The binder covers a surface on a putative pre-16S rRNA nuclease from an unclassified Ignavibacteriota bacterium, where an exposed loop and neighbouring strands lie beside a helical patch. Every structure here is a prediction, and each verdict on binding comes from a computed assessment of the interface, with nothing measured.

The target sequence, possibly one domain of the protein, is: MSKYKYKRIVCFDYGLKRIGFAVSDELHITVRPHRLFDATSKSLFDDILEELKLQNAGLIVIGQPIRYDGQSSEVLEAIENFREKLSAITKIDVTLYDENFSSKEAMSMMLANGKKKKDRRKKGNLDMTAAAVILRNFINENE

The starting design, a 63-residue minibinder and the first lead, is: MIEEEMREVLKEIRRALREAGLSEDIVRNLAEEVSKIPPEFFPYYLANFRKAKRKVKRKLEEQ

Co-folded model of the target and the binder:
Amino acid sequence: MSKYKYKRIVCFDYGLKRIGFAVSDELHITVRPHRLFDATSKSLFDDILEELKLQNAGLIVIGQPIRYDGQSSEVLEAIENFREKLSAITKIDVTLYDENFSSKEAMSMMLANGKKKKDRRKKGNLDMTAAAVILRNFINENE
Amino acid sequence: MIEEEMREVLKEIRRALREAGLSEDIVRNLAEEVSKIPPEFFPYYLANFRKAKRKVKRKLEEQ
């Protein structure tokens, strides 16, 4: 049973400098990249709270890379801190989703669809697309 | 061709949602979200449409 029917599912692709953000529709049929957040902004969580209200979000997904030897603990710790903060300041369910290769898949999608080097130079296009890939995979696994 | 296929899939989903009794606001909001999908990414999201379309179509055939 869909606990989140008629509310959007949203996804963050967390990074130490930039956070990609993607949204679903209210019936969870489509996903799309939406925006970028500056992870170093002093207003980060205020901006996120405003956006979550605008989107009528009912579930927050945060992508978490599956651990391998040599992975940076700094990013994994930051993801957990980000999850804890969102859970504390919202009344929205927050879940981690284990995934890898979303940035590679996002890059492949951009190249296969004729994205030029100039489009990739726009900071955040890859991050937002990766967030949409994560969200698509999450929705497909949890229908 | 991709844009035309997208338009046809959306038309069928709209029809099926209306026949299932969903409000016009919900149908319109979905159409707006589909219109925001950049055409270069539509092939990667089309499987979700086709799955949803098949699910809705099955309900209609059960009537």

Mutations always refer to the binder, and each design is built on and compared with the current lead.

What does E33R do in the binder's second helix? Glu33 packs against the target's Arg8 and Asp25 and forms salt bridges with Arg8 and Arg32. Predicted binding is sharply reduced, and the model cannot place the binder reliably. A positive charge between two arginines probably turns attraction into repulsion.

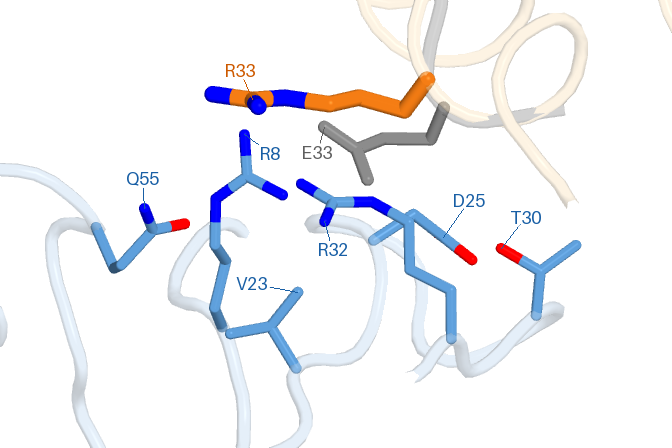
E33R is overlaid on the earlier pose near target Arg8, Asp25 and Arg32, with the old side chain gray, the new one orange and target residues blue. Here and below, any dashes link polar atoms that lie close in one sampled model; the text counts only contacts that most of the models share.

How do K36S and F41Y fare together? Lys36, in the second helix, lies against the target's like-charged Arg32, while Phe41, in the third, touches its Met109, Lys115 and Thr129. The design ranks lower, and its binding position is uncertain. The added hydroxyl may suit a partly greasy site poorly, but either mutation could be responsible.

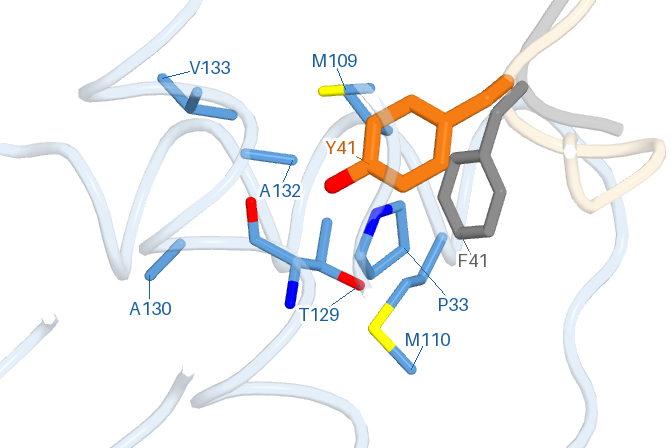
F41Y is overlaid on the earlier pose beside target Met109, Thr129 and Ala132.

What happens with L22V, in the loop between the first two helices? Leu22 only grazes the target's Tyr6 and Leu27. The predicted effect is positive, and this becomes the current lead. Val22 merely brushes Tyr6, but binder Ile26 gains contact with target Glu26, and binder Asn48 with target Arg136. The smaller residue may let the helices settle differently.

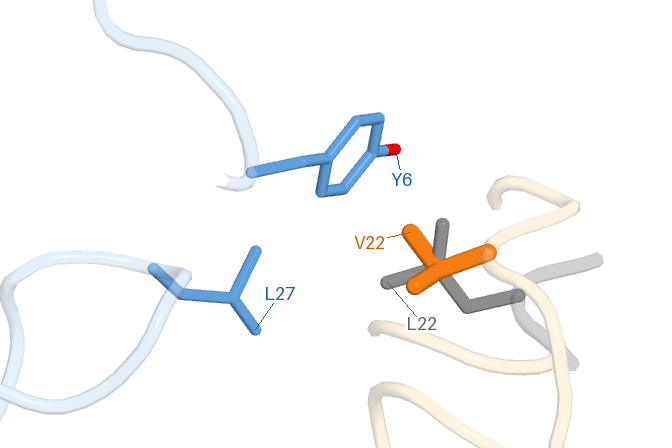
L22V is shown with target Tyr6 and Leu27.

What about E33Y? Glu33 still pairs with the target's Arg8 and Arg32. The design ranks far lower, with no dependable docking arrangement. Tyrosine gives up the charge pairing, and its long aromatic side chain may be hard to fit here.

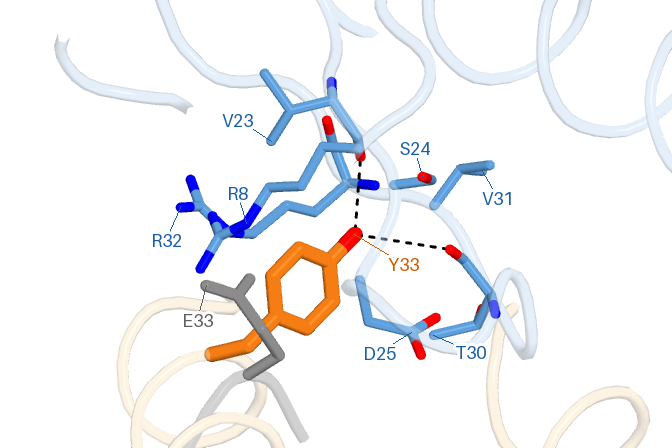
E33Y is shown among target Arg8, Asp25 and Arg32.

Where do I37Y and E40M lead? Ile37, in the loop before the third helix, rests on the target's Thr30, while Glu40 has no consistent partner in the current lead. The pair is predicted to be very damaging, and the binder's placement becomes unclear. Crowding by tyrosine is plausible, though the two mutations cannot be separated.

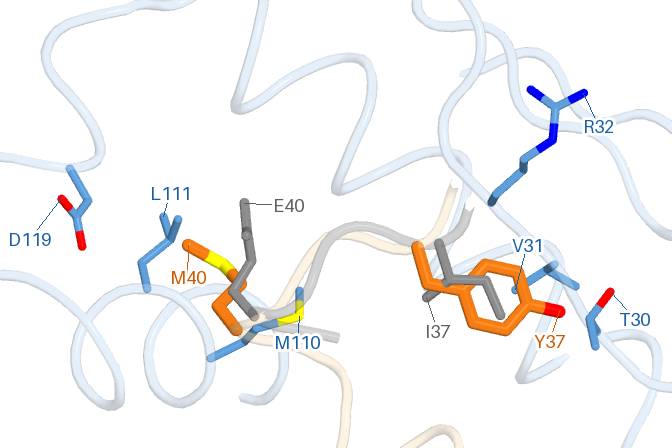
I37Y and E40M are overlaid on the earlier pose with target Thr30, Val31 and Arg32.

What is the effect of L30E in the second helix? Leu30 packs against Asp25 and Ile29 of the target's loop. Predicted affinity is much lower, and no trustworthy pose emerges. Glutamate probably sacrifices hydrophobic packing while bringing a negative charge up to Asp25.

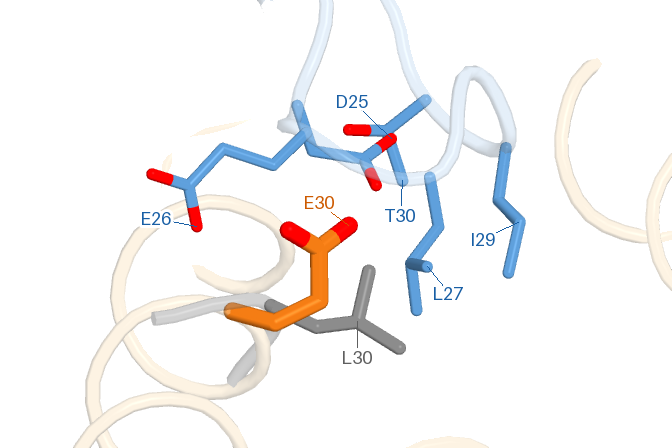
L30E is overlaid on the earlier pose near target Asp25 and Ile29.

How does E33K compare? It replaces the glutamate that bridges the target's Arg8 and Arg32. The predicted effect is strongly negative, and the model finds no convincing placement. As with arginine, repulsion between positive charges is the likely cause.

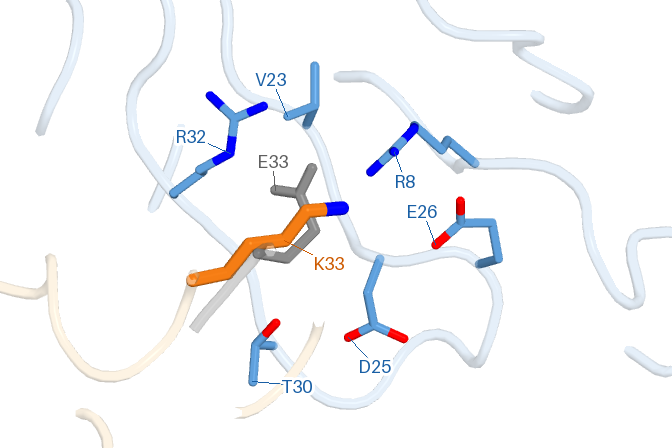
E33K is shown with target Arg8, Asp25 and Arg32.

What follows from Y45S in the third helix? Tyr45 leans on the target's Val31. Predicted binding is improved, so the mutation is carried forward. Ser45 makes only light contact with target Thr30, but binder Phe41 now reaches Val31. Removing the large ring may let its neighbour sit more snugly.

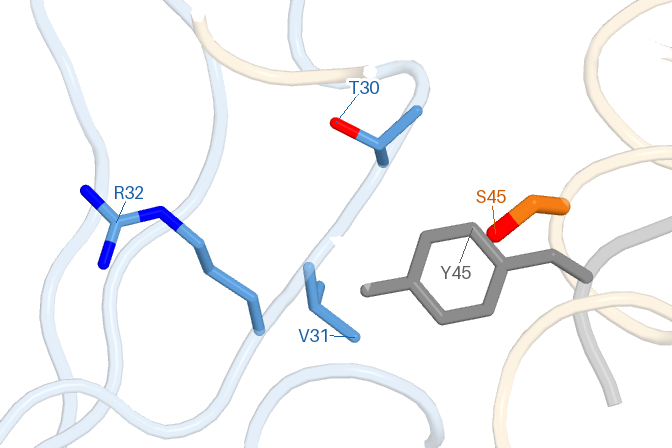
Y45S is shown beside target Thr30, Val31 and Arg32.

What do L30T and F41W do as a pair? Leu30 covers the target's Asp25 and Ile29, and Phe41 sits among its Val31, Pro33, Met109, Thr129 and Ala132. The design ranks far lower. Trp41 adds contacts with Arg32 and Val133 and a hydrogen bond to the Val31 backbone, but the threonine loses Ile29 and the pose shifts. Binder Tyr44 leaves target Arg136, and binder Lys51 loses its salt bridge to target Glu143. Local gains may be outweighed by this displacement, which either mutation could cause.

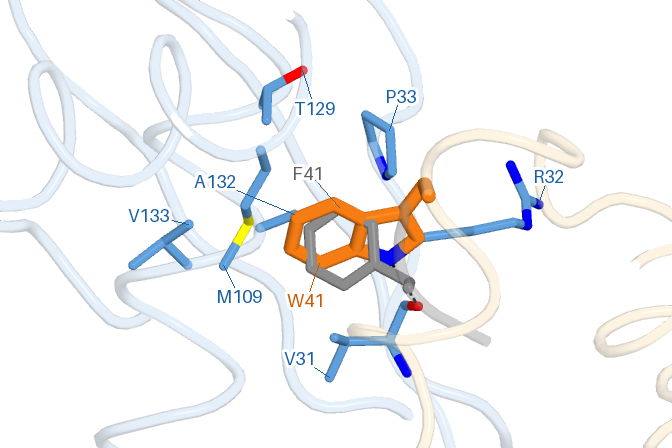
F41W is shown among target Val31, Pro33, Met109, Thr129 and Val133.

And N48R with V56Y, both in the third helix? Asn48 hydrogen-bonds to the backbone of target Ile29, and Val56 has no regular contact. Predicted affinity is much higher, and both mutations join the current lead. Arg48 bonds to the backbones of His28 and Ile29 and packs on Ile29, while Tyr56 skims target Leu27. Binder Tyr44 also gains a hydrogen bond to target Asn140, and Ser45 settles against target Thr30. Arginine's reach and several hydrogen-bond donors plausibly suit the exposed loop backbone, although its share is not isolated.

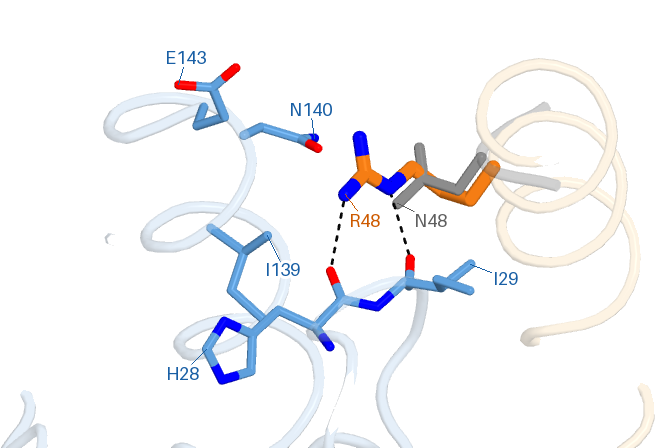
N48R is shown with target His28, Ile29 and Glu143.

What comes of combining E33H and F49M? Glu33 holds its two salt bridges, and Phe49, in the third helix, packs on the target's Ile29 and Thr30. The combination is predicted to be advantageous and becomes the current lead. His33 lies against target Val23, Ser24, Asp25, Val31 and Arg32, hydrogen-bonding to Arg32, while Met49 hardly reaches Ile29. A compact, usually neutral ring may replace charge pairing with close packing, but the gain could also come from methionine.

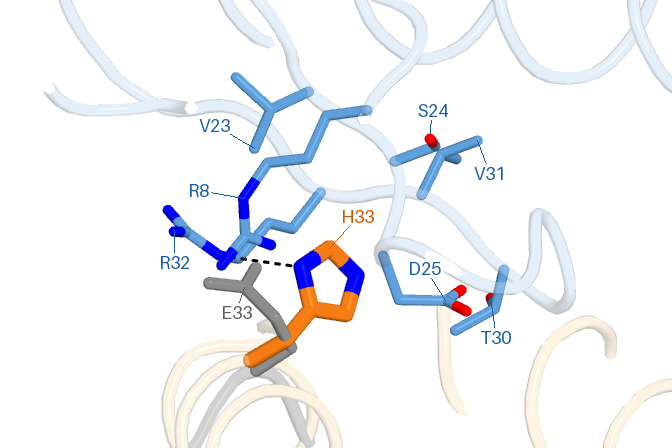
E33H is shown among target Val23, Ser24, Asp25, Val31 and Arg32.

How do P39M and Y56R turn out, near opposite ends of the third helix? Pro39 lightly touches the target's Asn113, and Tyr56 its Leu27. Predicted binding is greatly reduced. Met39 still just brushes Asn113, Arg56 has no stable partner, and Arg48 loses its bond to the target's Ile29 backbone. Binder Ile26 and Ser45 also lose some packing. Proline may help start the helix, but the mutated residues' own contacts do not explain so large a drop.

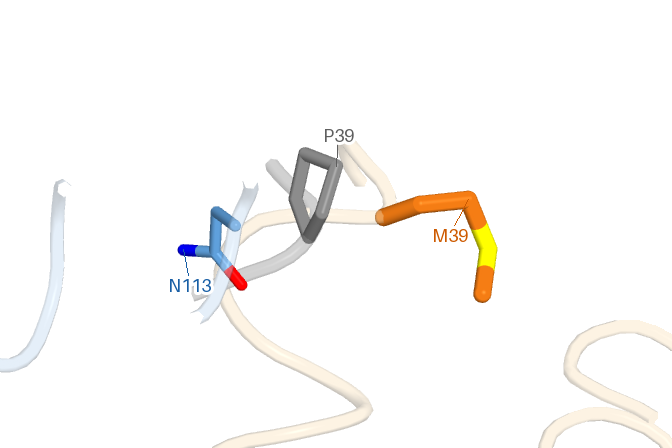
P39M is shown next to target Asn113.

What changes with Y44I and K51Y in the same helix? Tyr44 touches the target's Thr30, Arg136 and Asn140, with a hydrogen bond to Asn140, and Lys51 pairs with its Glu143. Predicted binding is essentially unchanged, so the current lead stays. Ile44 keeps only Arg136, and Tyr51 just grazes Glu143. The lost bonds may matter little, or be offset as binder His33 gains packing and a backbone hydrogen bond at target Thr30.

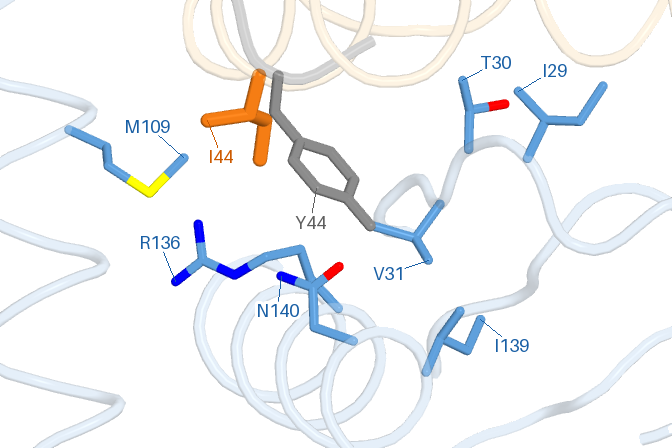
Y44I is shown with target Thr30, Arg136 and Asn140.

What is the result of L30R with E40N? Leu30 rests on the target's Asp25 and Ile29, while Glu40 now packs on its Met109 and Asn113 and pairs with Lys115. Predicted affinity is lower. Arg30 forms a salt bridge with Asp25 and touches Leu27 but gives up Ile29, and Asn40 keeps the packing without the charge pair. Either loss could outweigh the new bridge.

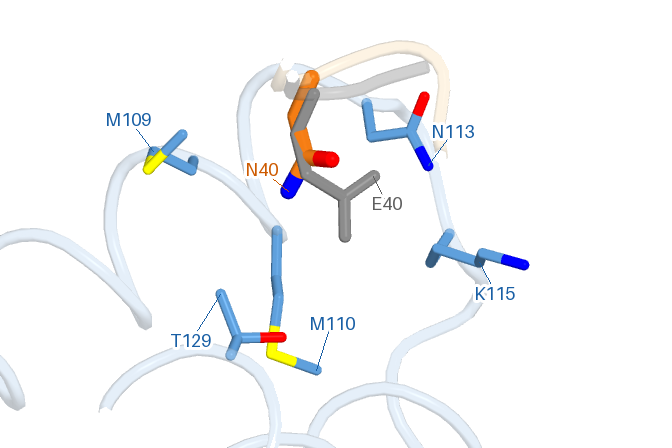
E40N is shown near target Met109, Asn113 and Lys115.

Where does H33D land? His33 packs across the target's strands and loop and hydrogen-bonds to Arg32. The design ranks about level with the current lead, which is retained. Asp33 packs only on target Asp25 but restores salt bridges with Arg8 and Arg32. Charge pairing and histidine's broader fit appear to be comparable solutions.

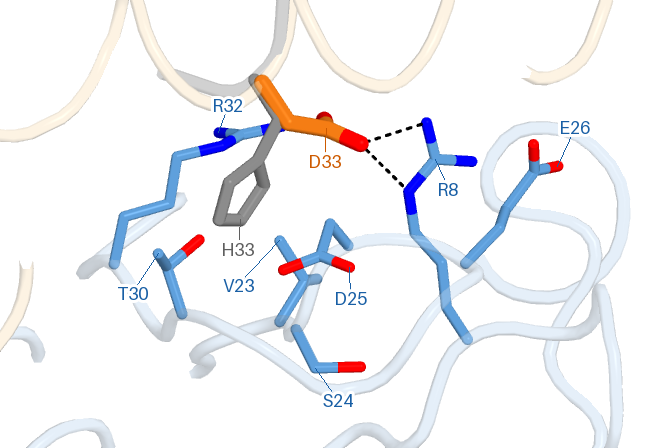
H33D is shown with target Arg8, Asp25 and Arg32.

What does S45A do? Ser45 packs against the target's Thr30 and hydrogen-bonds to it. The mutation is predicted to be tolerated, with no clear gain, and serine stays. Ala45 keeps the packing without the bond, suggesting that small size matters more than the hydroxyl.

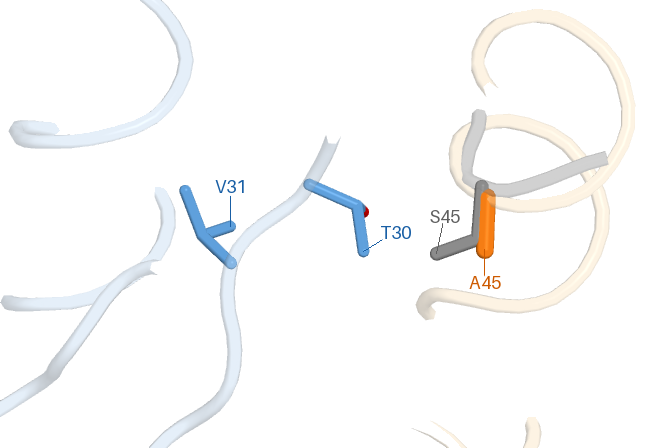
S45A is shown beside target Thr30 and Val31.

Which design ranks highest overall? It carries L22V, E33H, Y45S, N48R, F49M and V56Y, ranks far higher than the start, and has a confidently predicted interface.

Its sequence is: MIEEEMREVLKEIRRALREAGVSEDIVRNLAEHVSKIPPEFFPYSLARMRKAKRKYKRKLEEQ

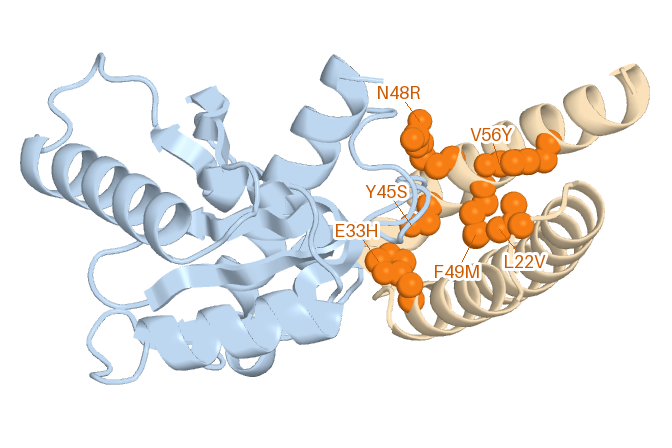
The final complex shows the target in pale blue and the binder in pale orange, with side chains that differ from the start as orange spheres.

What, then, does this target want from a binder? The predictions favor close coverage of its loop from Asp25 to Thr30, with leucine at binder position 30 and a small serine or alanine at 45. They favor arginine at 48, introduced together with Tyr56, which in the final model binds the loop backbone and pairs with target Glu143. Position 33, facing target Arg8 and Arg32, suits an acidic side chain or histidine. Phe41 fills the largely hydrophobic site around target Val31, Pro33 and Met109, with binder Glu40 beside target Lys115. Valine is preferred to leucine at 22, while 44 and 51 appear more permissive.

The predictions argue against arginine, lysine or tyrosine at 33, glutamate at 30 and a return to tyrosine at 45. Other replacements of Leu30, larger rings at 41 and mutations from Lys36 to Glu40 also call for caution, although these appear only in pairs, where the cause of the predicted loss remains uncertain.